A glutamate projecting from an alanine-rich helix is the most distinctive residue of this site on 2-amino-4-hydroxy-6-hydroxymethyldihydropteridine pyrophosphokinase from Gemmatimonadota. A second helix completes a surface of mostly small nonpolar side chains bordered by charges.

Target sequence: MSTRVTGASRTLSDSIAPVRDVAYIALGSNLGDRAAHLAAGRAALEALPDSRILALSKVEETLPLDESPQEPYLNQMVALDTTLAPRQLLEALLDIERAEGRVRSTRWAPRTLDLDIVKFEEQTVREPDFVVPHPELPNRDFWRRELAEVRVTR

Starting 72-residue minibinder: MNMKEIVEDASIEELEEMARKLRERGEDMFADFVFLIISYKKTSGRERELDMKLIKKFAKKYGEEFLKAVNQ

This is the structural model for those sequences.
């Protein structure tokens, strides 16, 4: 990757072009029709402004890592080409999660669709409510496998 | 069929069959969109409004191609 870590062109002259980046988004579902939730999530990502899916990992089933007797997760990684900045993408993903019939539940209950920003090009974000690369990336081997499937070299 | 008929009038069973046919033909993105419509039909309130916004955005980007694929 030869692009800058953050921001658009270094030139702060009279013109600034939109920056296109690749975001790596992990989709997960362990409630209801899990495959249908992933499908709706993919379509919602395709619907985002100035965004398109470049690559998809295979769907992978994993067991929950915690003590929960929940259903296994279906997981998939998406490489999304986008002009959205990391915070804008985060807000859009939260809207998609809400839209997908997310059941109002306690903090321990399973979710119908999870969307996580795993990586955003080679950028780092360290804000109290938002960290990129995702802090669980070292702990989730399926994300690392799926990320390797979809990594875009430019 | 037109977009209004697909989104508003089709039953979930009809939509699932549509998605199956699209997937069989390799139209995976359009099959995925049908599942977004199914999600819309299963939700209510604010979540339903958000699904409709996403449906409208998808249709603005791909609606003509989607309808072509469905009506083959």
């Amino acid at each position: 990757m030869s692009t800058r870590v953050t921001g658009a062109s270094r030139t702060l002259s009279d013109s600034i072009a939109p920056v296109r980046d690749v975001a790596y988004i992990a989709l997960g579902s362990n409630l209801g029709d899990r495959a249908a939730h992933l499908a709706a999530g993919r379509a919602a990502l395709e619907a985002l402004p100035d965004s398109r899916i470049l690559a998809l990992s295979k769907v992978e089933e994993t067991l929950p890592l915690d003590e929960s007797p929940q259903e296994p997760y279906l997981n998939q990684m998406v490489a999304l080409d986008t002009t959205l900045a990391p915070r804008q993408l985060l807000e859009a993903l939260l809207d998609i999660e809400r839209a997908e019939g997310r059941v109002r539940s306690t903090r321990w209950a399973p979710r119908t669709l999870d969307l996580d920003i795993v990586k955003f090009e080679e950028q780092t974000v360290r804000e109290p409510d938002f960290v990129v690369p995702h802090p669980e990336l070292p702990n989730r081997d399926f994300w690392r496998r799926e990320l390797a499937e979809v990594r875009v070299t430019r | 069929m037109n977009m209004k008929e697909i989104v508003e009038d089709a039953s979930i069973e009809e939509l699932e069959e549509m998605a199956r046919k699209l997937r069989e033909r390799g139209e995976d993105m359009f099959a995925d969109f049908v599942f977004l419509i199914i999600s819309y039909k299963k939700t209510s309130g604010r979540e339903r409004e958000l699904d409709m916004k996403l449906i409208k955005k998808f249709a603005k980007k791909y609606g003509e191609e989607f309808l072509k694929a469905v009506n083959q």

All structures and binding effects are computed rather than measured. The starting design is the first baseline, and it meets the target mainly through its helices 3 and 4.

## Design 1: Y62E

All told, the Y62E variant is predicted to bind far more weakly than the baseline. Binder Y62, on helix 4, hydrogen-bonds to the projecting glutamate, target E46. The variant has no reliable bound model, plausibly because a hydrogen-bond donor gives way to a like charge.

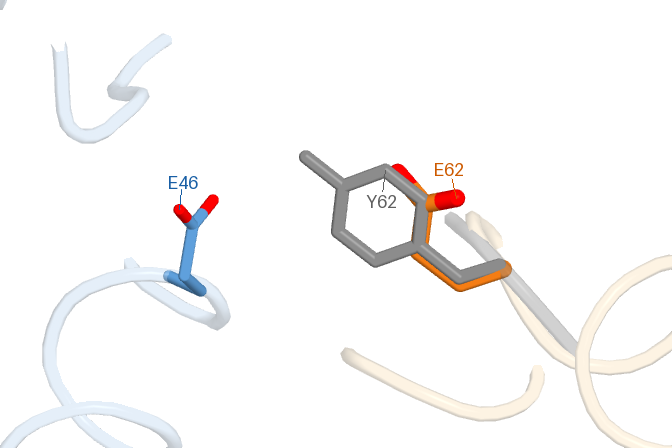
Y62E overlaid on the baseline pose, with the old side chain gray, the new one orange and target E46 blue. Only one of the repeated predictions is pictured each time, with dashes for its possible hydrogen bonds; the discussion ignores those that don't recur across predictions.

## Design 2: F33D

With F33D in place, predicted binding is far weaker than for the baseline. Binder F33, on helix 3, only grazes target A43, yet the aspartate variant cannot be placed with confidence. So slight a contact does not explain the loss.

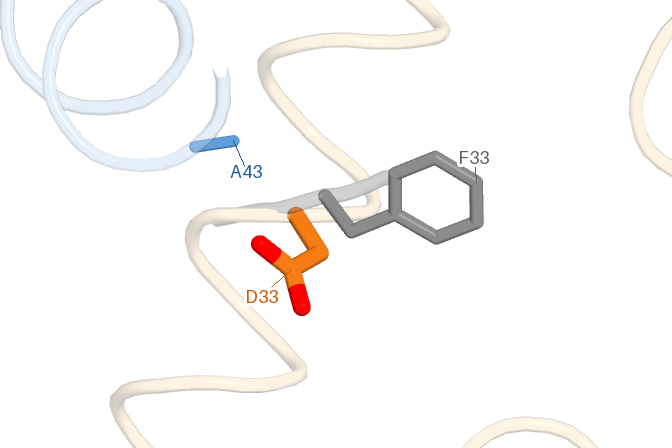
F33D overlaid on the baseline pose, beside target A43.

## Design 3: D32M

D32M against the baseline: far weaker predicted binding. Binder D32, on helix 3, rests against target A39 and R42 and forms a salt bridge with the arginine. Methionine cannot supply that charge pairing, which may be why its binding mode is uncertain.

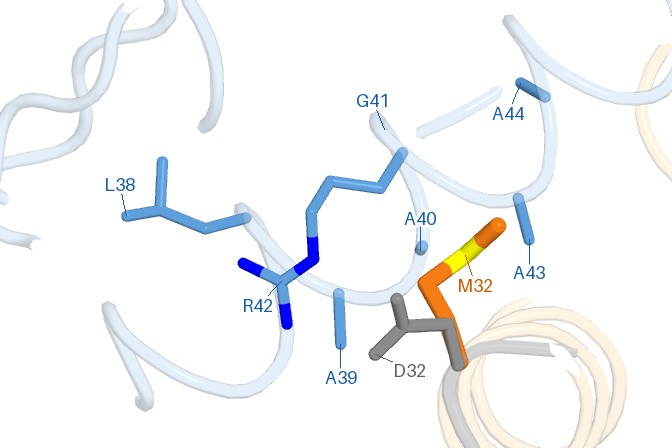
D32M overlaid on the baseline pose, near target A39, R42 and A43.

## Design 4: T43N

Overall, the T43N variant is predicted to bind far more strongly. Binder T43, in a loop, hardly reaches target A99, whereas asparagine hydrogen-bonds to its backbone. The longer reach of the amide probably anchors the loop. Elsewhere, binder Y62 gains packing against target E46, and binder E47 loses its packing with target A99. T43N is carried forward in the baseline.

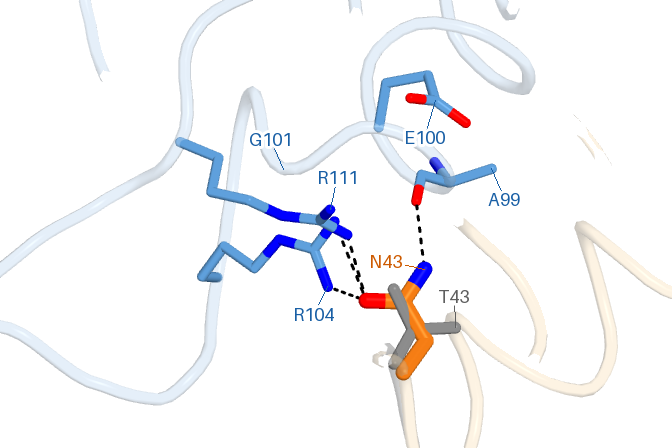
T43N with target A99, E100 and G101.

## Design 5: L36F

With L36F in place, modelled binding is far weaker than for the new baseline. Binder L36, on helix 3, lies against target A40 and A43. Phenylalanine gives no dependable complex, suggesting that its ring fits poorly where the helices approach closely.

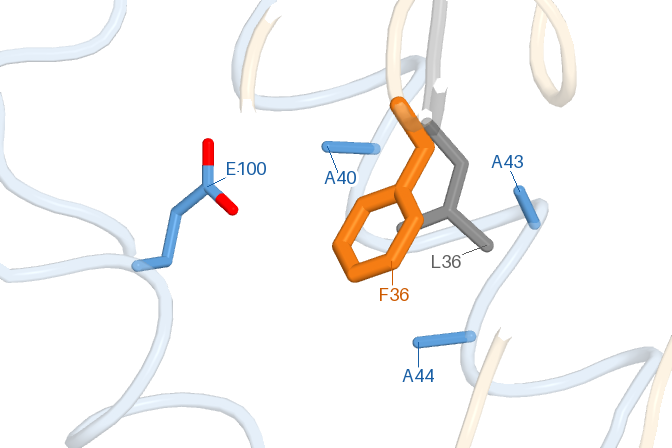
L36F with target A40, A43, A44 and E100.

## Design 6: L36N

L36N compared with the baseline: far weaker computed binding. Asparagine puts a polar amide where leucine covers target A40 and A43, and the bound arrangement becomes uncertain. Alanine methyl groups offer no hydrogen bonds, so burying an amide against them is probably costly.

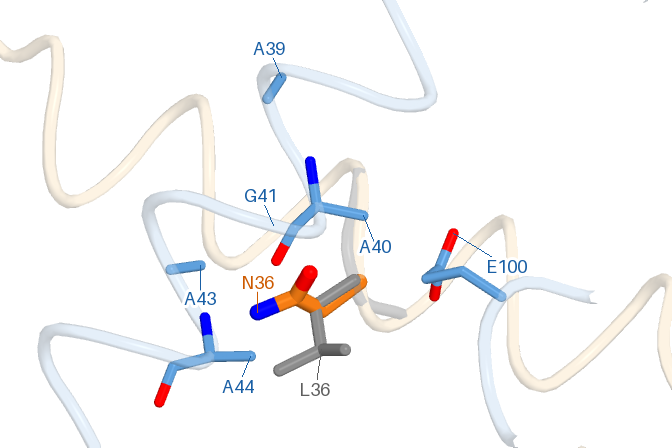
L36N overlaid on the baseline pose, near target A40 and A43.

## Design 7: L36V

The L36V variant is expected to bind far more weakly. Valine is nonpolar, but no trustworthy interface replaces the leucine's fit against target A40 and A43. Hydrophobicity alone appears insufficient, perhaps because valine is shorter and less suited to a helix.

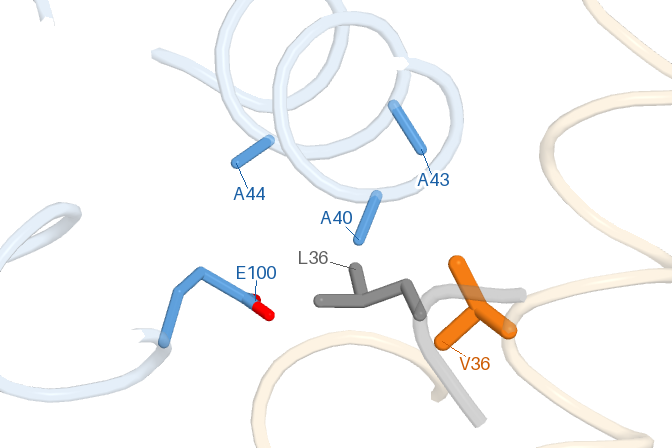
L36V with target A40, A43, A44 and E100.

## Design 8: F33V

With F33V in place, predicted binding falls far below the baseline. The original ring makes only marginal contact with target A43, and valine, like aspartate, leaves the placement unresolved. The contacts give no explanation, though the ring may support the binder's own fold.

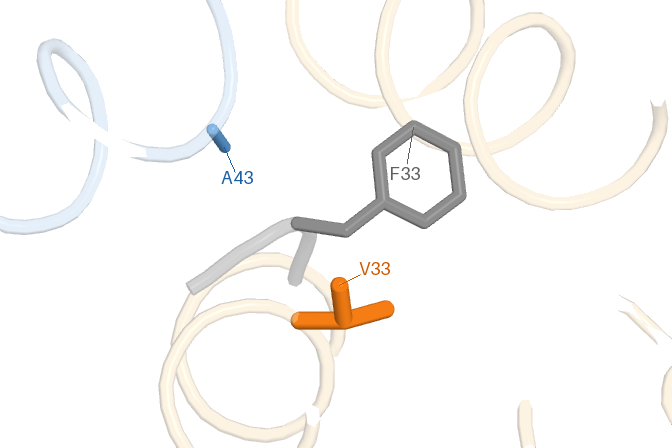
F33V beside target A43.

## Design 9: L36W

L36W against the baseline: far weaker modelled binding. Leucine's packing with target A40 and A43 gives way to an uncertain complex. Larger, smaller and polar replacements all fare badly, which points to a need for leucine's shape as well as its nonpolar character.

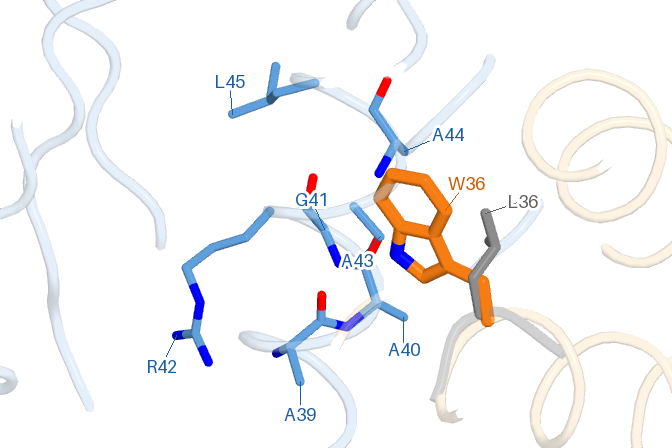
L36W overlaid on the baseline pose, along target A39 to L45.

## Design 10: F35D

All told, the F35D variant is predicted to bind far more weakly. Binder F35, on helix 3, covers target A36 and A39, while the variant has no reliable placement. Aspartate probably both removes that nonpolar cover and sets a charge against methyl groups.

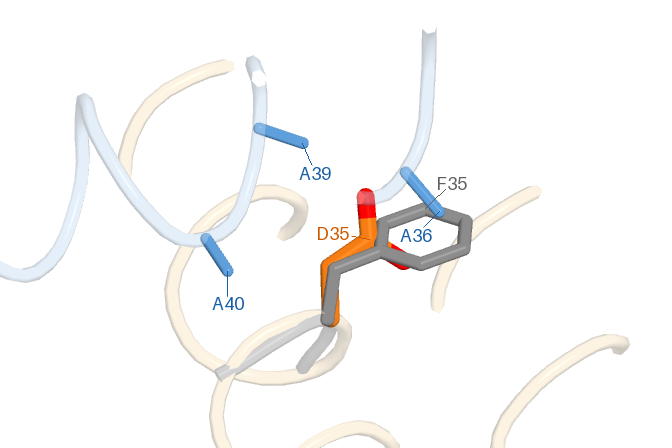
F35D overlaid on the baseline pose, near target A36, A39 and A40.

## Design 11: D32K

With D32K in place, computed binding is far weaker than for the baseline. Aspartate contacts target A39 and pairs with target R42, but lysine yields no convincing complex. Loss of the salt bridge is the likely cause, as with methionine, and repulsion from the arginine may contribute.

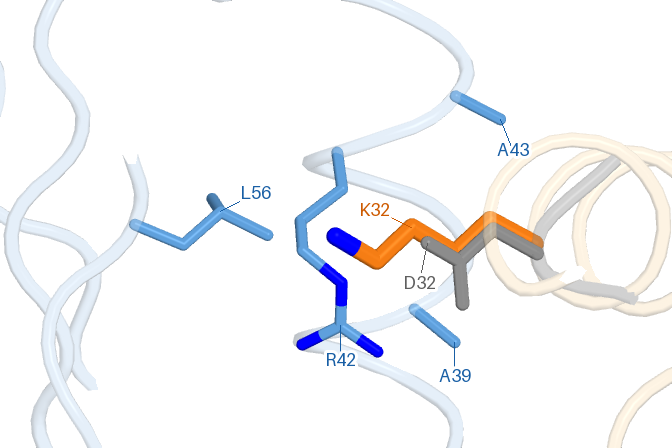
D32K overlaid on the baseline pose, near target A39, R42 and A43.

## Design 12: S39D

S39D relative to the baseline: far weaker predicted binding. Binder S39, on helix 3, hydrogen-bonds to target E100. The variant cannot be positioned reliably, plausibly because a hydroxyl donor becomes a carboxylate that repels the glutamate.

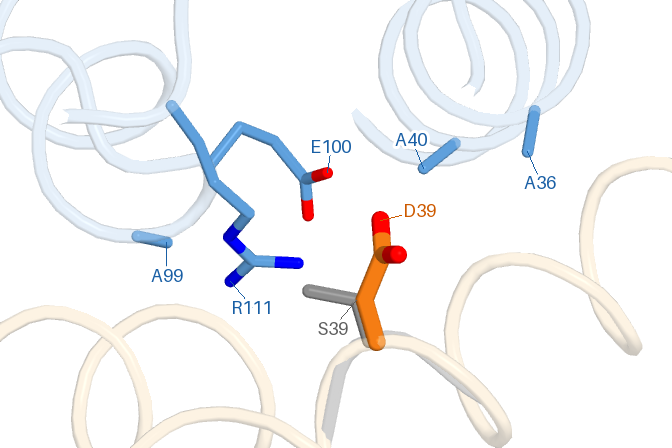
S39D overlaid on the baseline pose, near target A40, A99 and E100.

## Design 13: Y62N

The Y62N variant is expected to bind far more weakly. In this baseline, binder Y62 both lies against target E46 and hydrogen-bonds to it, whereas the variant's interface is uncertain. Asparagine can donate a hydrogen bond, so this result and Y62E together suggest that tyrosine's reach and ring also matter.

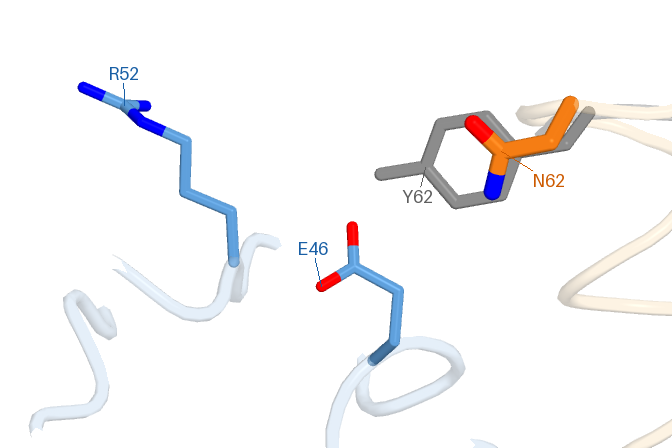
Y62N with target E46 and R52.

## Design 14: K61W

With K61W in place, modelled binding is far weaker than for the baseline. Binder K61, on helix 4, lies across target A47 and hydrogen-bonds to the backbone of target E46, L48 and S51. Tryptophan gives no well-defined complex. It probably cannot imitate a flexible ammonium group reaching the carbonyls at the end of a helix.

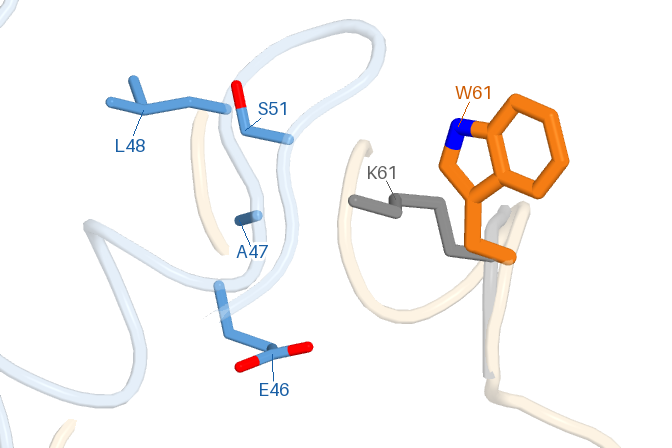
K61W overlaid on the baseline pose, near target E46, A47, L48 and S51.

## Design 15: L54W

L54W against the baseline: stronger predicted binding. Binder L54, on helix 4, contacts target A44 and I96. Tryptophan keeps both and also reaches target L48, apparently filling the nonpolar space between the target helices more fully. A new salt bridge between binder K53 and target D95 may also help. L54W joins T43N in the baseline.

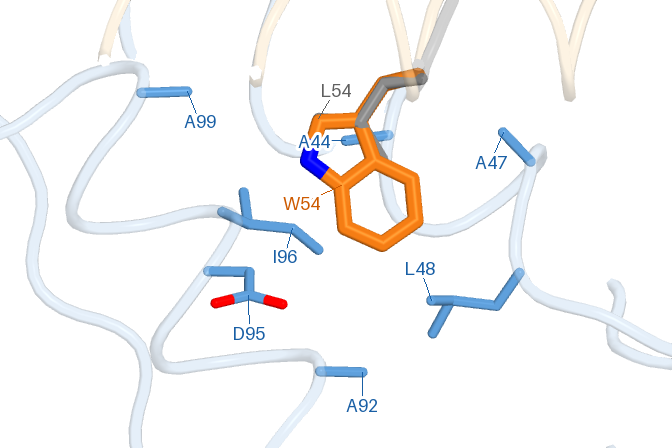
L54W with target A44, L48, D95 and I96.

## Design 16: M29K

Overall, the M29K variant is predicted to bind about as well as the baseline. Methionine and lysine at this helix 3 position both rest against target E46. No salt bridge appears, so lysine may simply supply similar packing through its aliphatic stem. The baseline keeps methionine.

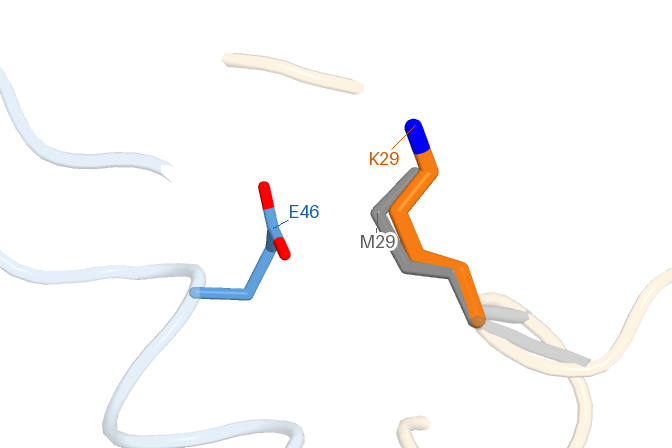
M29K beside target E46.

## Design 17: D51A

With D51A in place, computed binding is about the same as for the baseline. Binder D51, on helix 4, sits near the like charge of target E100, while alanine just brushes target A99. Removing the charge brings no clear gain, suggesting that any repulsion is minor. The substitution is not kept.

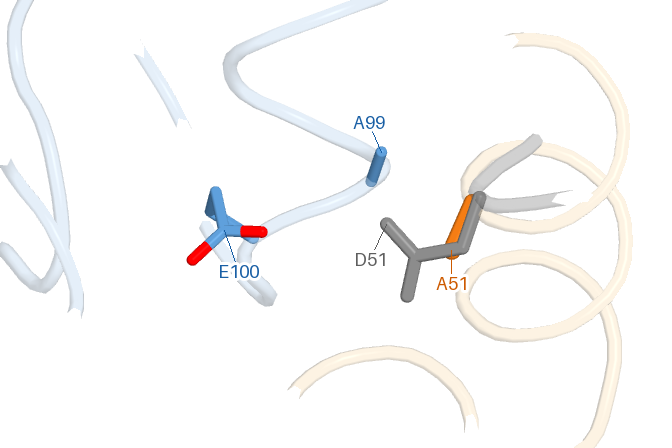
D51A with target A99 and E100.

## Design 18: D32L

D32L compared with the baseline: far weaker predicted binding. Leucine replaces the aspartate that meets target A39 and R42, and no dependable bound structure results. Methionine, lysine and leucine all lack the negative charge, supporting the inference that the salt bridge matters.

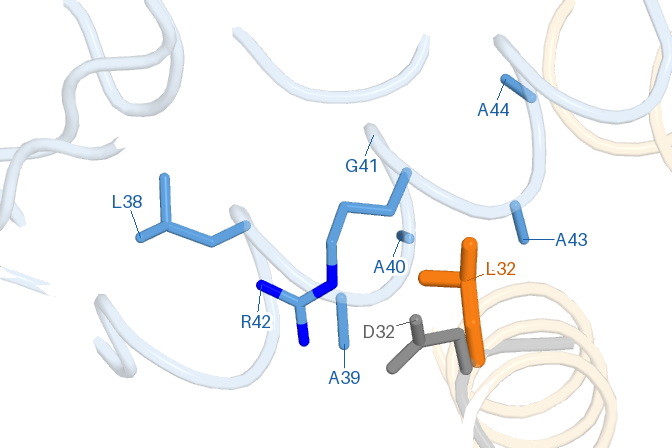
D32L overlaid on the baseline pose, near target A39, R42 and A43.

## Overall result

The best design is T43N+L54W, which is predicted to bind far more strongly than the start and has a confidently modelled interface.

Its sequence: MNMKEIVEDASIEELEEMARKLRERGEDMFADFVFLIISYKKNSGRERELDMKWIKKFAKKYGEEFLKAVNQ

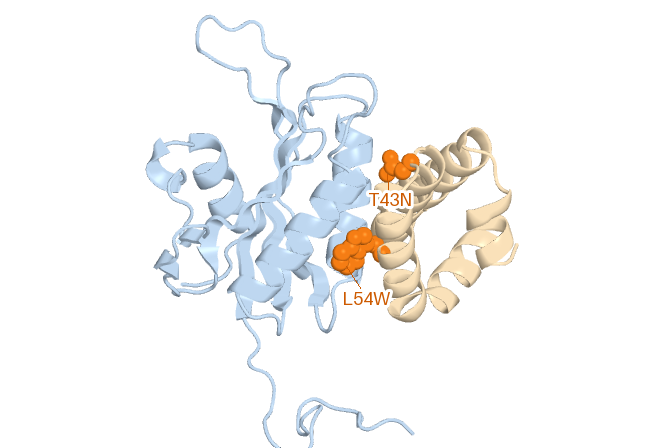
The T43N+L54W complex, with the target pale blue, the binder pale orange and the substituted side chains as orange spheres.

## What the predictions favor

The predictions favor a closely fitted nonpolar center. Binder F35 and L36 cover the alanines of the first target helix, and binder W54 spans target A44, L48 and I96. Extra bulk helps at binder position 54, whereas position 36 prefers leucine to every alternative tried. Binder F33 is also favored despite its minimal contact.

Around that center, the models prefer specific polar partners: binder D32 for target R42, binder S39 for target E100 and binder Y62 for target E46. Binder N43 and K61 provide hydrogen bonds to the target backbone. Binder positions 29 and 51 each tolerate the one substitution tested, without benefit.

The predictions argue against removing the binder's acid at position 32, introducing one at 33, 35, 39 or 62, resizing the leucine at 36, shrinking the aromatics at 33 or 62, or replacing the lysine at 61 with a bulky ring.